Mutational analysis of a nanobody designed against a helix-turn-helix regulator

Target, a helix-turn-helix transcriptional regulator from Gammaproteobacteria: MSNLQQPTLAVDRIISRAEFRSLTGISRTTEWRLSQKGLLPDCVIIDNVNLGYRESSYGIWLDKNSFAA

Starting binder, a nanobody (VHH): QVQLVESGGGLVQPGGSLRLSCAASGFSFSKYIFFSMGWFRQAPGQGLEAVAAITGYRGTTYYADSVKGRFTISRDNSKNTLYLQMNSLRAEDTAVYYCAARLLILDGGDTITDYWGQGTLVTVSS

Modelled complex:
Amino acid sequence: MSNLQQPTLAVDRIISRAEFRSLTGISRTTEWRLSQKGLLPDCVIIDNVNLGYRESSYGIWLDKNSFAA
Amino acid sequence: QVQLVESGGGLVQPGGSLRLSCAASGFSFSKYIFFSMGWFRQAPGQGLEAVAAITGYRGTTYYADSVKGRFTISRDNSKNTLYLQMNSLRAEDTAVYYCAARLLILDGGDTITDYWGQGTLVTVSS
Repeated sequence: MSNLQQPTLAVDRIISRAEFRSLTGISRTTEWRLSQKGLLPDCVIIDNVNLGYRESSYGIWLDKNSFAA
Repeated sequence: QVQLVESGGGLVQPGGSLRLSCAASGFSFSKYIFFSMGWFRQAPGQGLEAVAAITGYRGTTYYADSVKGRFTISRDNSKNTLYLQMNSLRAEDTAVYYCAARLLILDGGDTITDYWGQGTLVTVSS
């Protein structure tokens, strides 16, 4: 694990919106409300379909709001 | 309602080990949006010092330079409990240790809110 570069993490999976809601326990209405307030990570939109969140973006968003030492 | 309860503090000799626990209630590590949890400490006559933190989803960890290589933060989602394994303890580690959590509270106001435990005393003394 210790010698990995970004390429071994290049397959940046998308957390689907359904998976995100399952992980967080929020409703679709709550997810929409939080997105309007800028309280969610950026989503991935392809051909007008919202595919969810890149795991890396979700991680960065959490880190940005975390207790940093 | 969110509560954090620390345990595992006590008296230990230099070079010894302790494991602190922080039992969380009112939210679930696996279901709520939480940003991070962490351990903070306050030695007598000193300010509050961040010791270690772990992020919610990915579990990325951070450590103060003074504890790197000696302390390990971890969590057990099935027990809703945060841990701090403290090894190679030194007199300067003597402090009250507090568990903290930063969560998104989903009550319509939707605020990022910090919660704190009551603290547990760790004394490292011959």

The site includes a hydrophobic surface formed by target I26, L34, W61 and L62, the basic helix residues R33 and K37, and a C-terminal loop carrying F67. Both chains are numbered sequentially, without an antibody numbering scheme. All structures are computed, and effects on binding are estimated from them rather than measured. Each mutant is made from and compared with the parent, the best design up to that point.

R58G+G109R+D110R changes CDR2 and CDR3. Binder R58 and G109 graze target E55 and K37, respectively, while binder D110 forms salt bridges with target R33 and K37. The combination is predicted to impair binding severely. No reliable pose emerges; repulsion between the new arginines and the basic helix is a plausible cause.

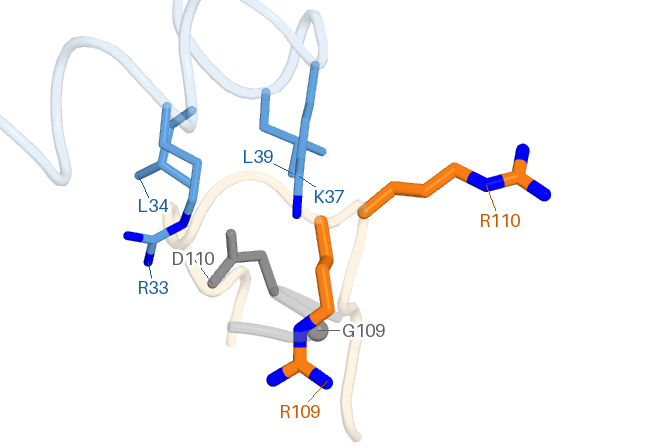
D110R and G109R laid onto the parent's pose near target R33, L34 and K37, with old side chains gray, new ones orange and target residues blue. Here and below, any dashes link polar atoms that lie close in one sampled model; the text goes by what most predictions agree on, which may be fewer bonds.

Y62K+R102I+D114L replaces binder Y62, which has no steady contact, and R102 and D114, which lie against target F67. Binder R102 also hydrogen-bonds to the target N65 backbone. This mutant is expected to engage the target far less tightly than the parent. It cannot be placed with confidence. Isoleucine lacks arginine's side-chain hydrogen-bond donors, but the mutations cannot be judged separately.

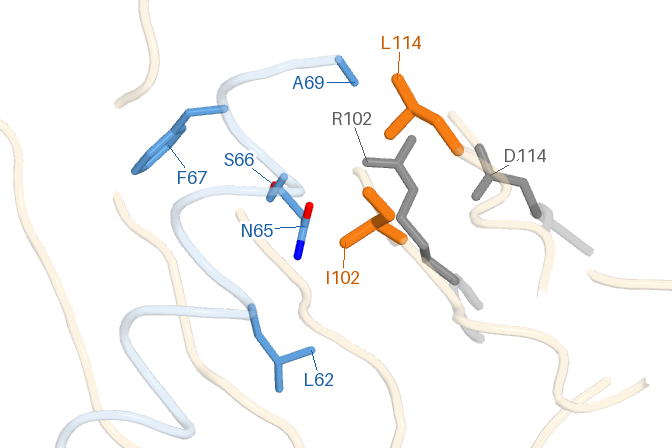
R102I and D114L with target N65, S66 and F67.

F35A+S36R alters CDR1, where F35 rests on target W61, L62 and N65, and binder S36 hydrogen-bonds to the target F67 backbone. The modelled interaction is weaker than the parent's. The pose is uncertain, and either lost aromatic packing or crowding by arginine could be responsible.

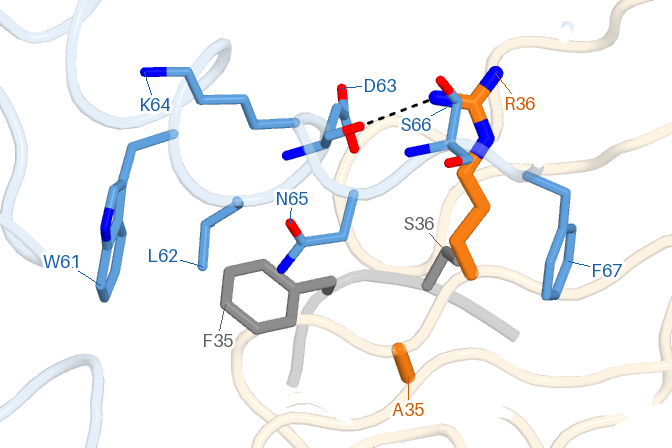
F35A and S36R with target W61, L62, N65, S66 and F67.

Y32L+I33M+L106I exchanges hydrophobic side chains. Binder Y32 brushes target T24, binder I33 meets target T24, I26 and W61, and binder L106 meets target I26, T30 and L34. Predicted binding hardly moves, and the parent is retained. Binder L32 gains packing on target L23 and Y58 and a backbone hydrogen bond to the latter, while M33 keeps only target T24 and I106 only target L34. Gains and losses may cancel.

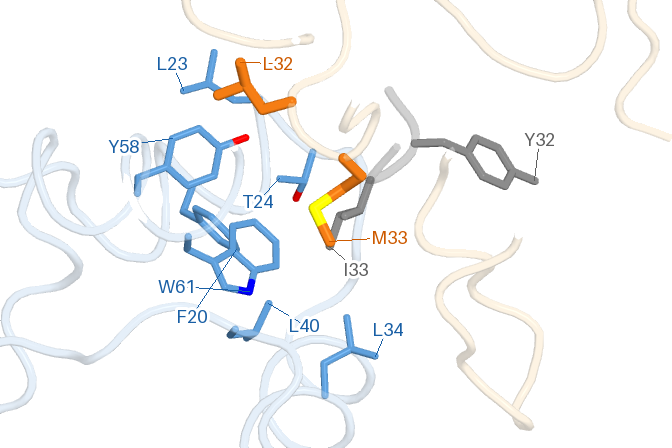
Y32L and I33M with target L23, T24, Y58 and W61.

K31R+F35M+D110W changes binder K31, which skims target L23 to G25, along with binder F35 on the hydrophobic surface and D110 at the basic helix. The mutant is predicted to bind much less tightly than the parent. No dependable pose is found. Tryptophan cannot form the salt bridges, although losing the F35 ring may also matter.

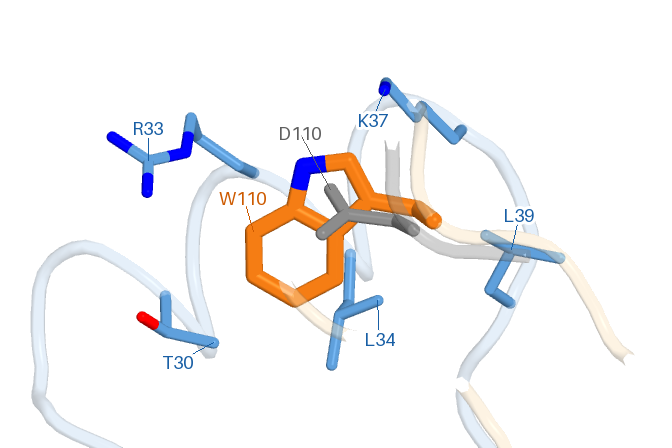
D110W with target R33, L34 and K37.

L106R puts a charge in place of the CDR3 leucine touching target I26, T30 and L34. Computed binding is weaker than the parent's. The binder's placement is unresolved, but arginine probably suits this largely nonpolar patch poorly, especially with basic target residues nearby.

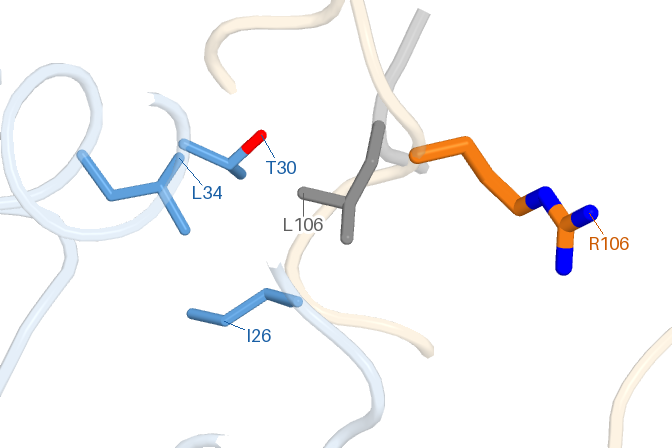
L106R laid onto the parent's pose, with target I26, T30 and L34.

S36G removes the side chain of the CDR1 serine that contacts target S66 and hydrogen-bonds to the target F67 backbone. It improves predicted binding and is carried forward. Glycine only grazes those residues, but binder F29 now reaches target L23 and G25, and binder A53 reaches target A68. A smaller, more flexible residue may let the binder settle in a way that outweighs the lost bond.

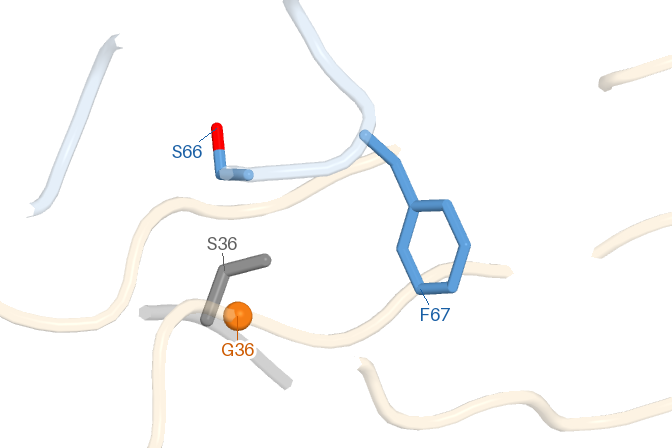
S36G with target S66 and F67.

F34Y+G56S+I105V alters each CDR. Binder F34 lightly touches target L62, while binder G56 and I105 have no persistent contacts. The mutant is expected to bind more tightly than the parent and replaces it. Binder Y34 and S56 only brush target L62, and V105 still has no steady partner, so the contacts do not explain the gain.

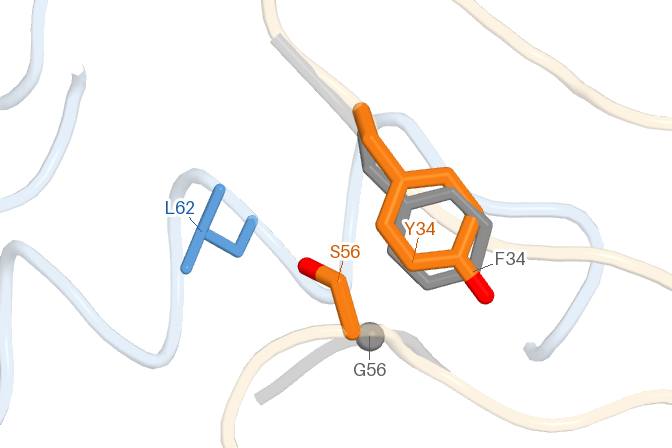
F34Y and G56S with target L62.

Y57L+I112Y replaces binder Y57, which hydrogen-bonds to target E55 and lies along target Y58, G59 and L62, and binder I112, which contacts target N65. Modelled engagement is far weaker than the parent's. No convincing pose results. Leucine lacks the ring and hydroxyl that seem to suit this helix, though added bulk at binder position 112 could contribute.

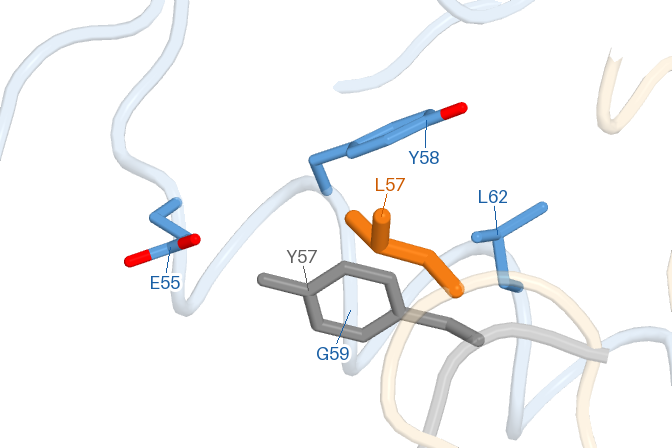
Y57L with target E55, Y58, G59 and L62.

D110V removes only the binder carboxylate paired with target R33 and K37. It sharply impairs predicted binding and leaves no reliable pose. This isolates the importance of D110 and suggests that lost charge pairing also hurt the mutants with arginine or tryptophan here.

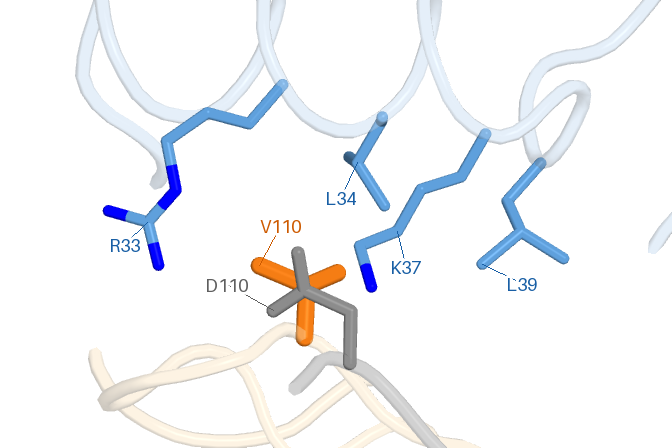
D110V with target R33, L34 and K37.

M37V+A53F+G108E changes binder M37 and A53, which respectively graze and rest on target F67, and binder G108, whose backbone hydrogen-bonds to target K37. The mutant is computed to bind far less tightly than the parent. Binder F53 contacts target F67 and A68, but E108 has no steady partner, binder I33 loses target W61, and binder A100 loses target F67. The larger ring may displace the target's tail, or the CDR3 loop may need glycine's flexibility.

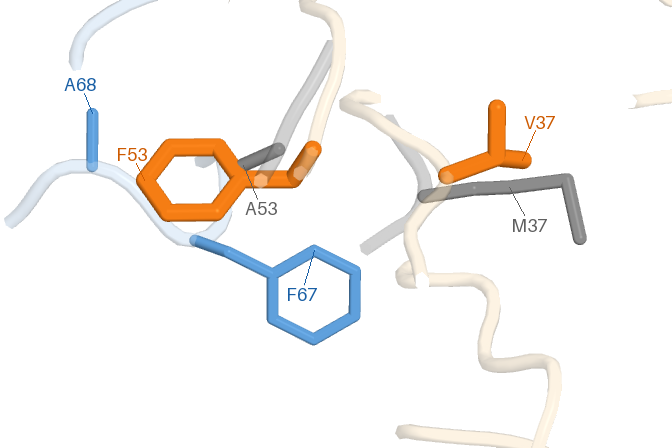
A53F and M37V with target F67 and A68.

D114Y replaces the CDR3 aspartate lying against target F67. Predicted engagement is weaker than the parent's. Tyrosine merely skims target S66 and A68. Although binder I33 gains target T24, binder F40, R58 and Y62 lose their respective contacts with target F67, D63 and A68, suggesting that the added bulk shifts the tail.

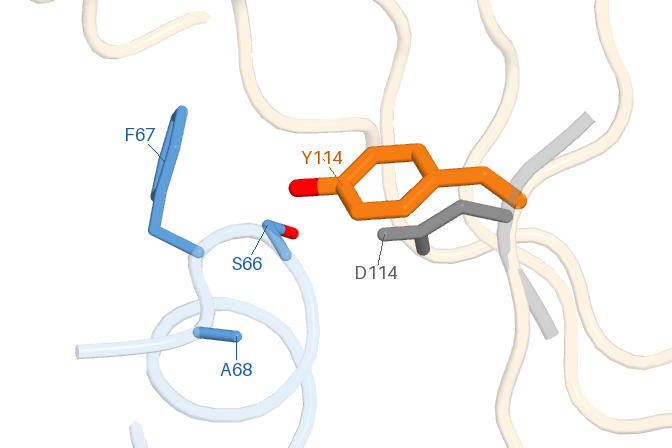
D114Y with target S66, F67 and A68.

T55A+D114R changes the same aspartate together with binder T55, which hydrogen-bonds to target D63 and touches target S66. The pair is expected to impair binding greatly. Binder A55 now meets target F67, and binder R114 hydrogen-bonds to the target A68 backbone. Despite further new contacts, binder F40, R58 and Y62 lose the same partners as with D114Y, which hints at a shared disturbance.

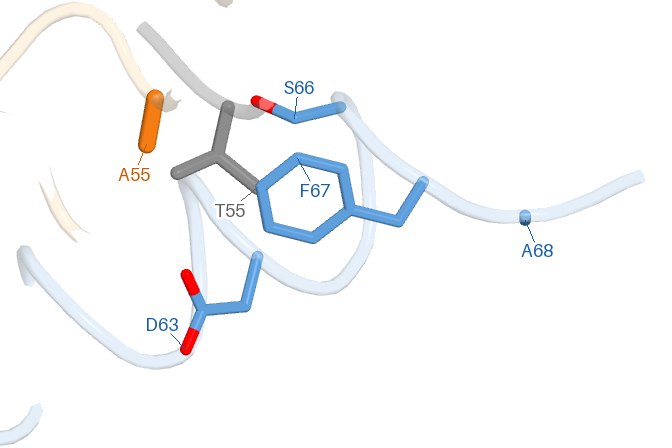
T55A with target D63, S66 and F67.

G36Y introduces a ring where the binder's glycine just reaches target F67. The mutant is predicted to bind much less tightly than the parent. Its pose is undetermined. Limited room beside the tail would fit the results with glycine, serine, arginine and tyrosine here.

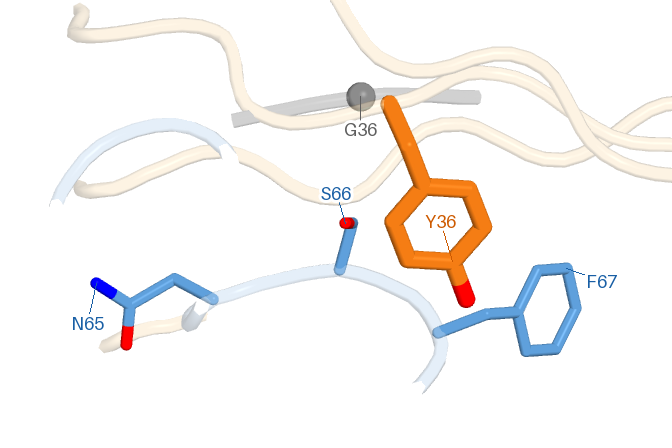
G36Y with target N65, S66 and F67.

F29S+T113V changes binder F29, now only in glancing contact with target T24 and G25, and binder T113, which has no stable contact. The modelled interaction is stronger than the parent's, and both mutations are kept. Contacts at these positions are unchanged and leave the improvement unexplained.

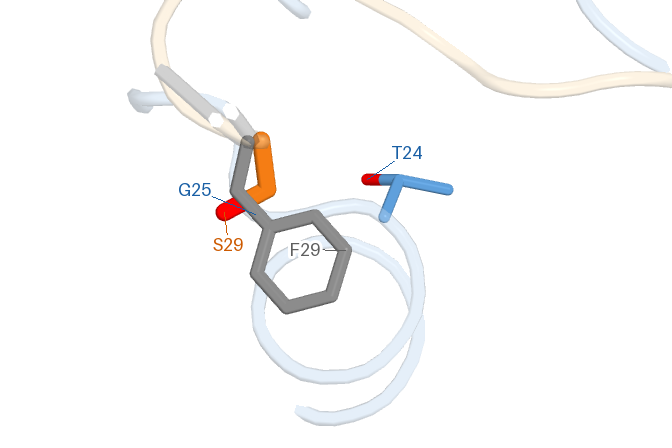
F29S with target T24 and G25.

L104F enlarges the CDR3 leucine resting on target L34. It severely weakens predicted binding. The ring also reaches target L39, but binder D110 loses its packing against target K37. The extra bulk may disturb the neighbouring charge pairing, although so small a contact change hardly accounts for the size of the loss.

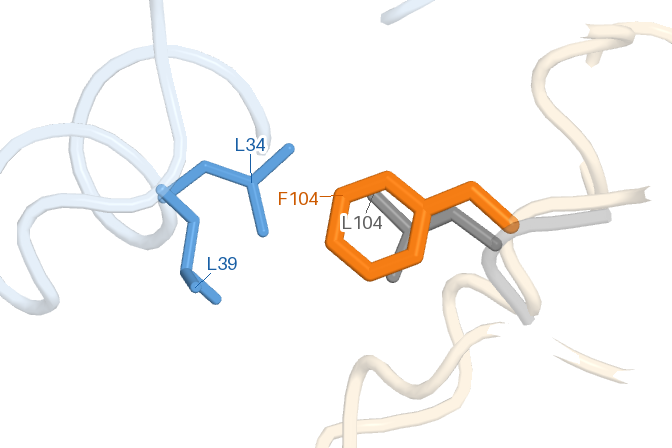
L104F with target L34 and L39.

The best design carries F29S+F34Y+S36G+G56S+I105V+T113V. Its predicted binding is far better than that of the starting design, with moderate confidence in the modelled interface.

Final sequence: QVQLVESGGGLVQPGGSLRLSCAASGFSSSKYIYFGMGWFRQAPGQGLEAVAAITSYRGTTYYADSVKGRFTISRDNSKNTLYLQMNSLRAEDTAVYYCAARLLVLDGGDTIVDYWGQGTLVTVSS

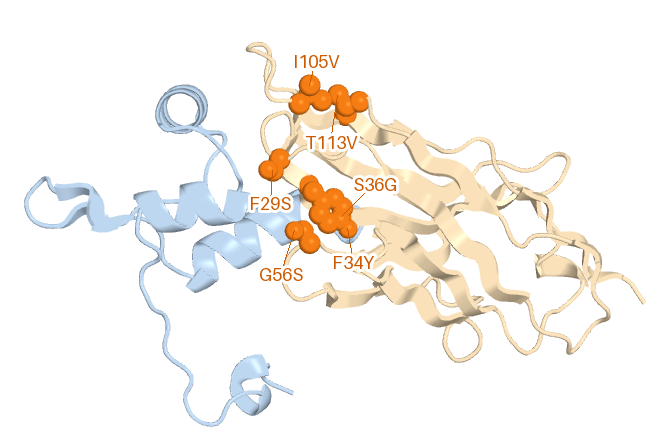
The final complex, with the target pale blue, the binder pale orange and side chains that differ from the start as orange spheres.

The predictions favor aspartate at binder position 110, facing target R33 and K37, and leucines at binder 104 and 106 against target L34. They also favor glycine at binder 36 and aspartate at 114 beside target F67, which binder F40, A53, A100 and R102 help surround. Support is less direct for residues changed only in combination: hydrophobic I33 and aromatic F35 and Y57 of the binder along the target's W61 and L62 helix, and binder T55 and G108 hydrogen-bonding to target D63 and K37. The binder changes to avoid are loss of the negative charge at 110, a positive charge at 106, and added bulk at 36, 104 or 114. Apart from S36G, the predicted gains come from combined mutations at positions with little or no target contact.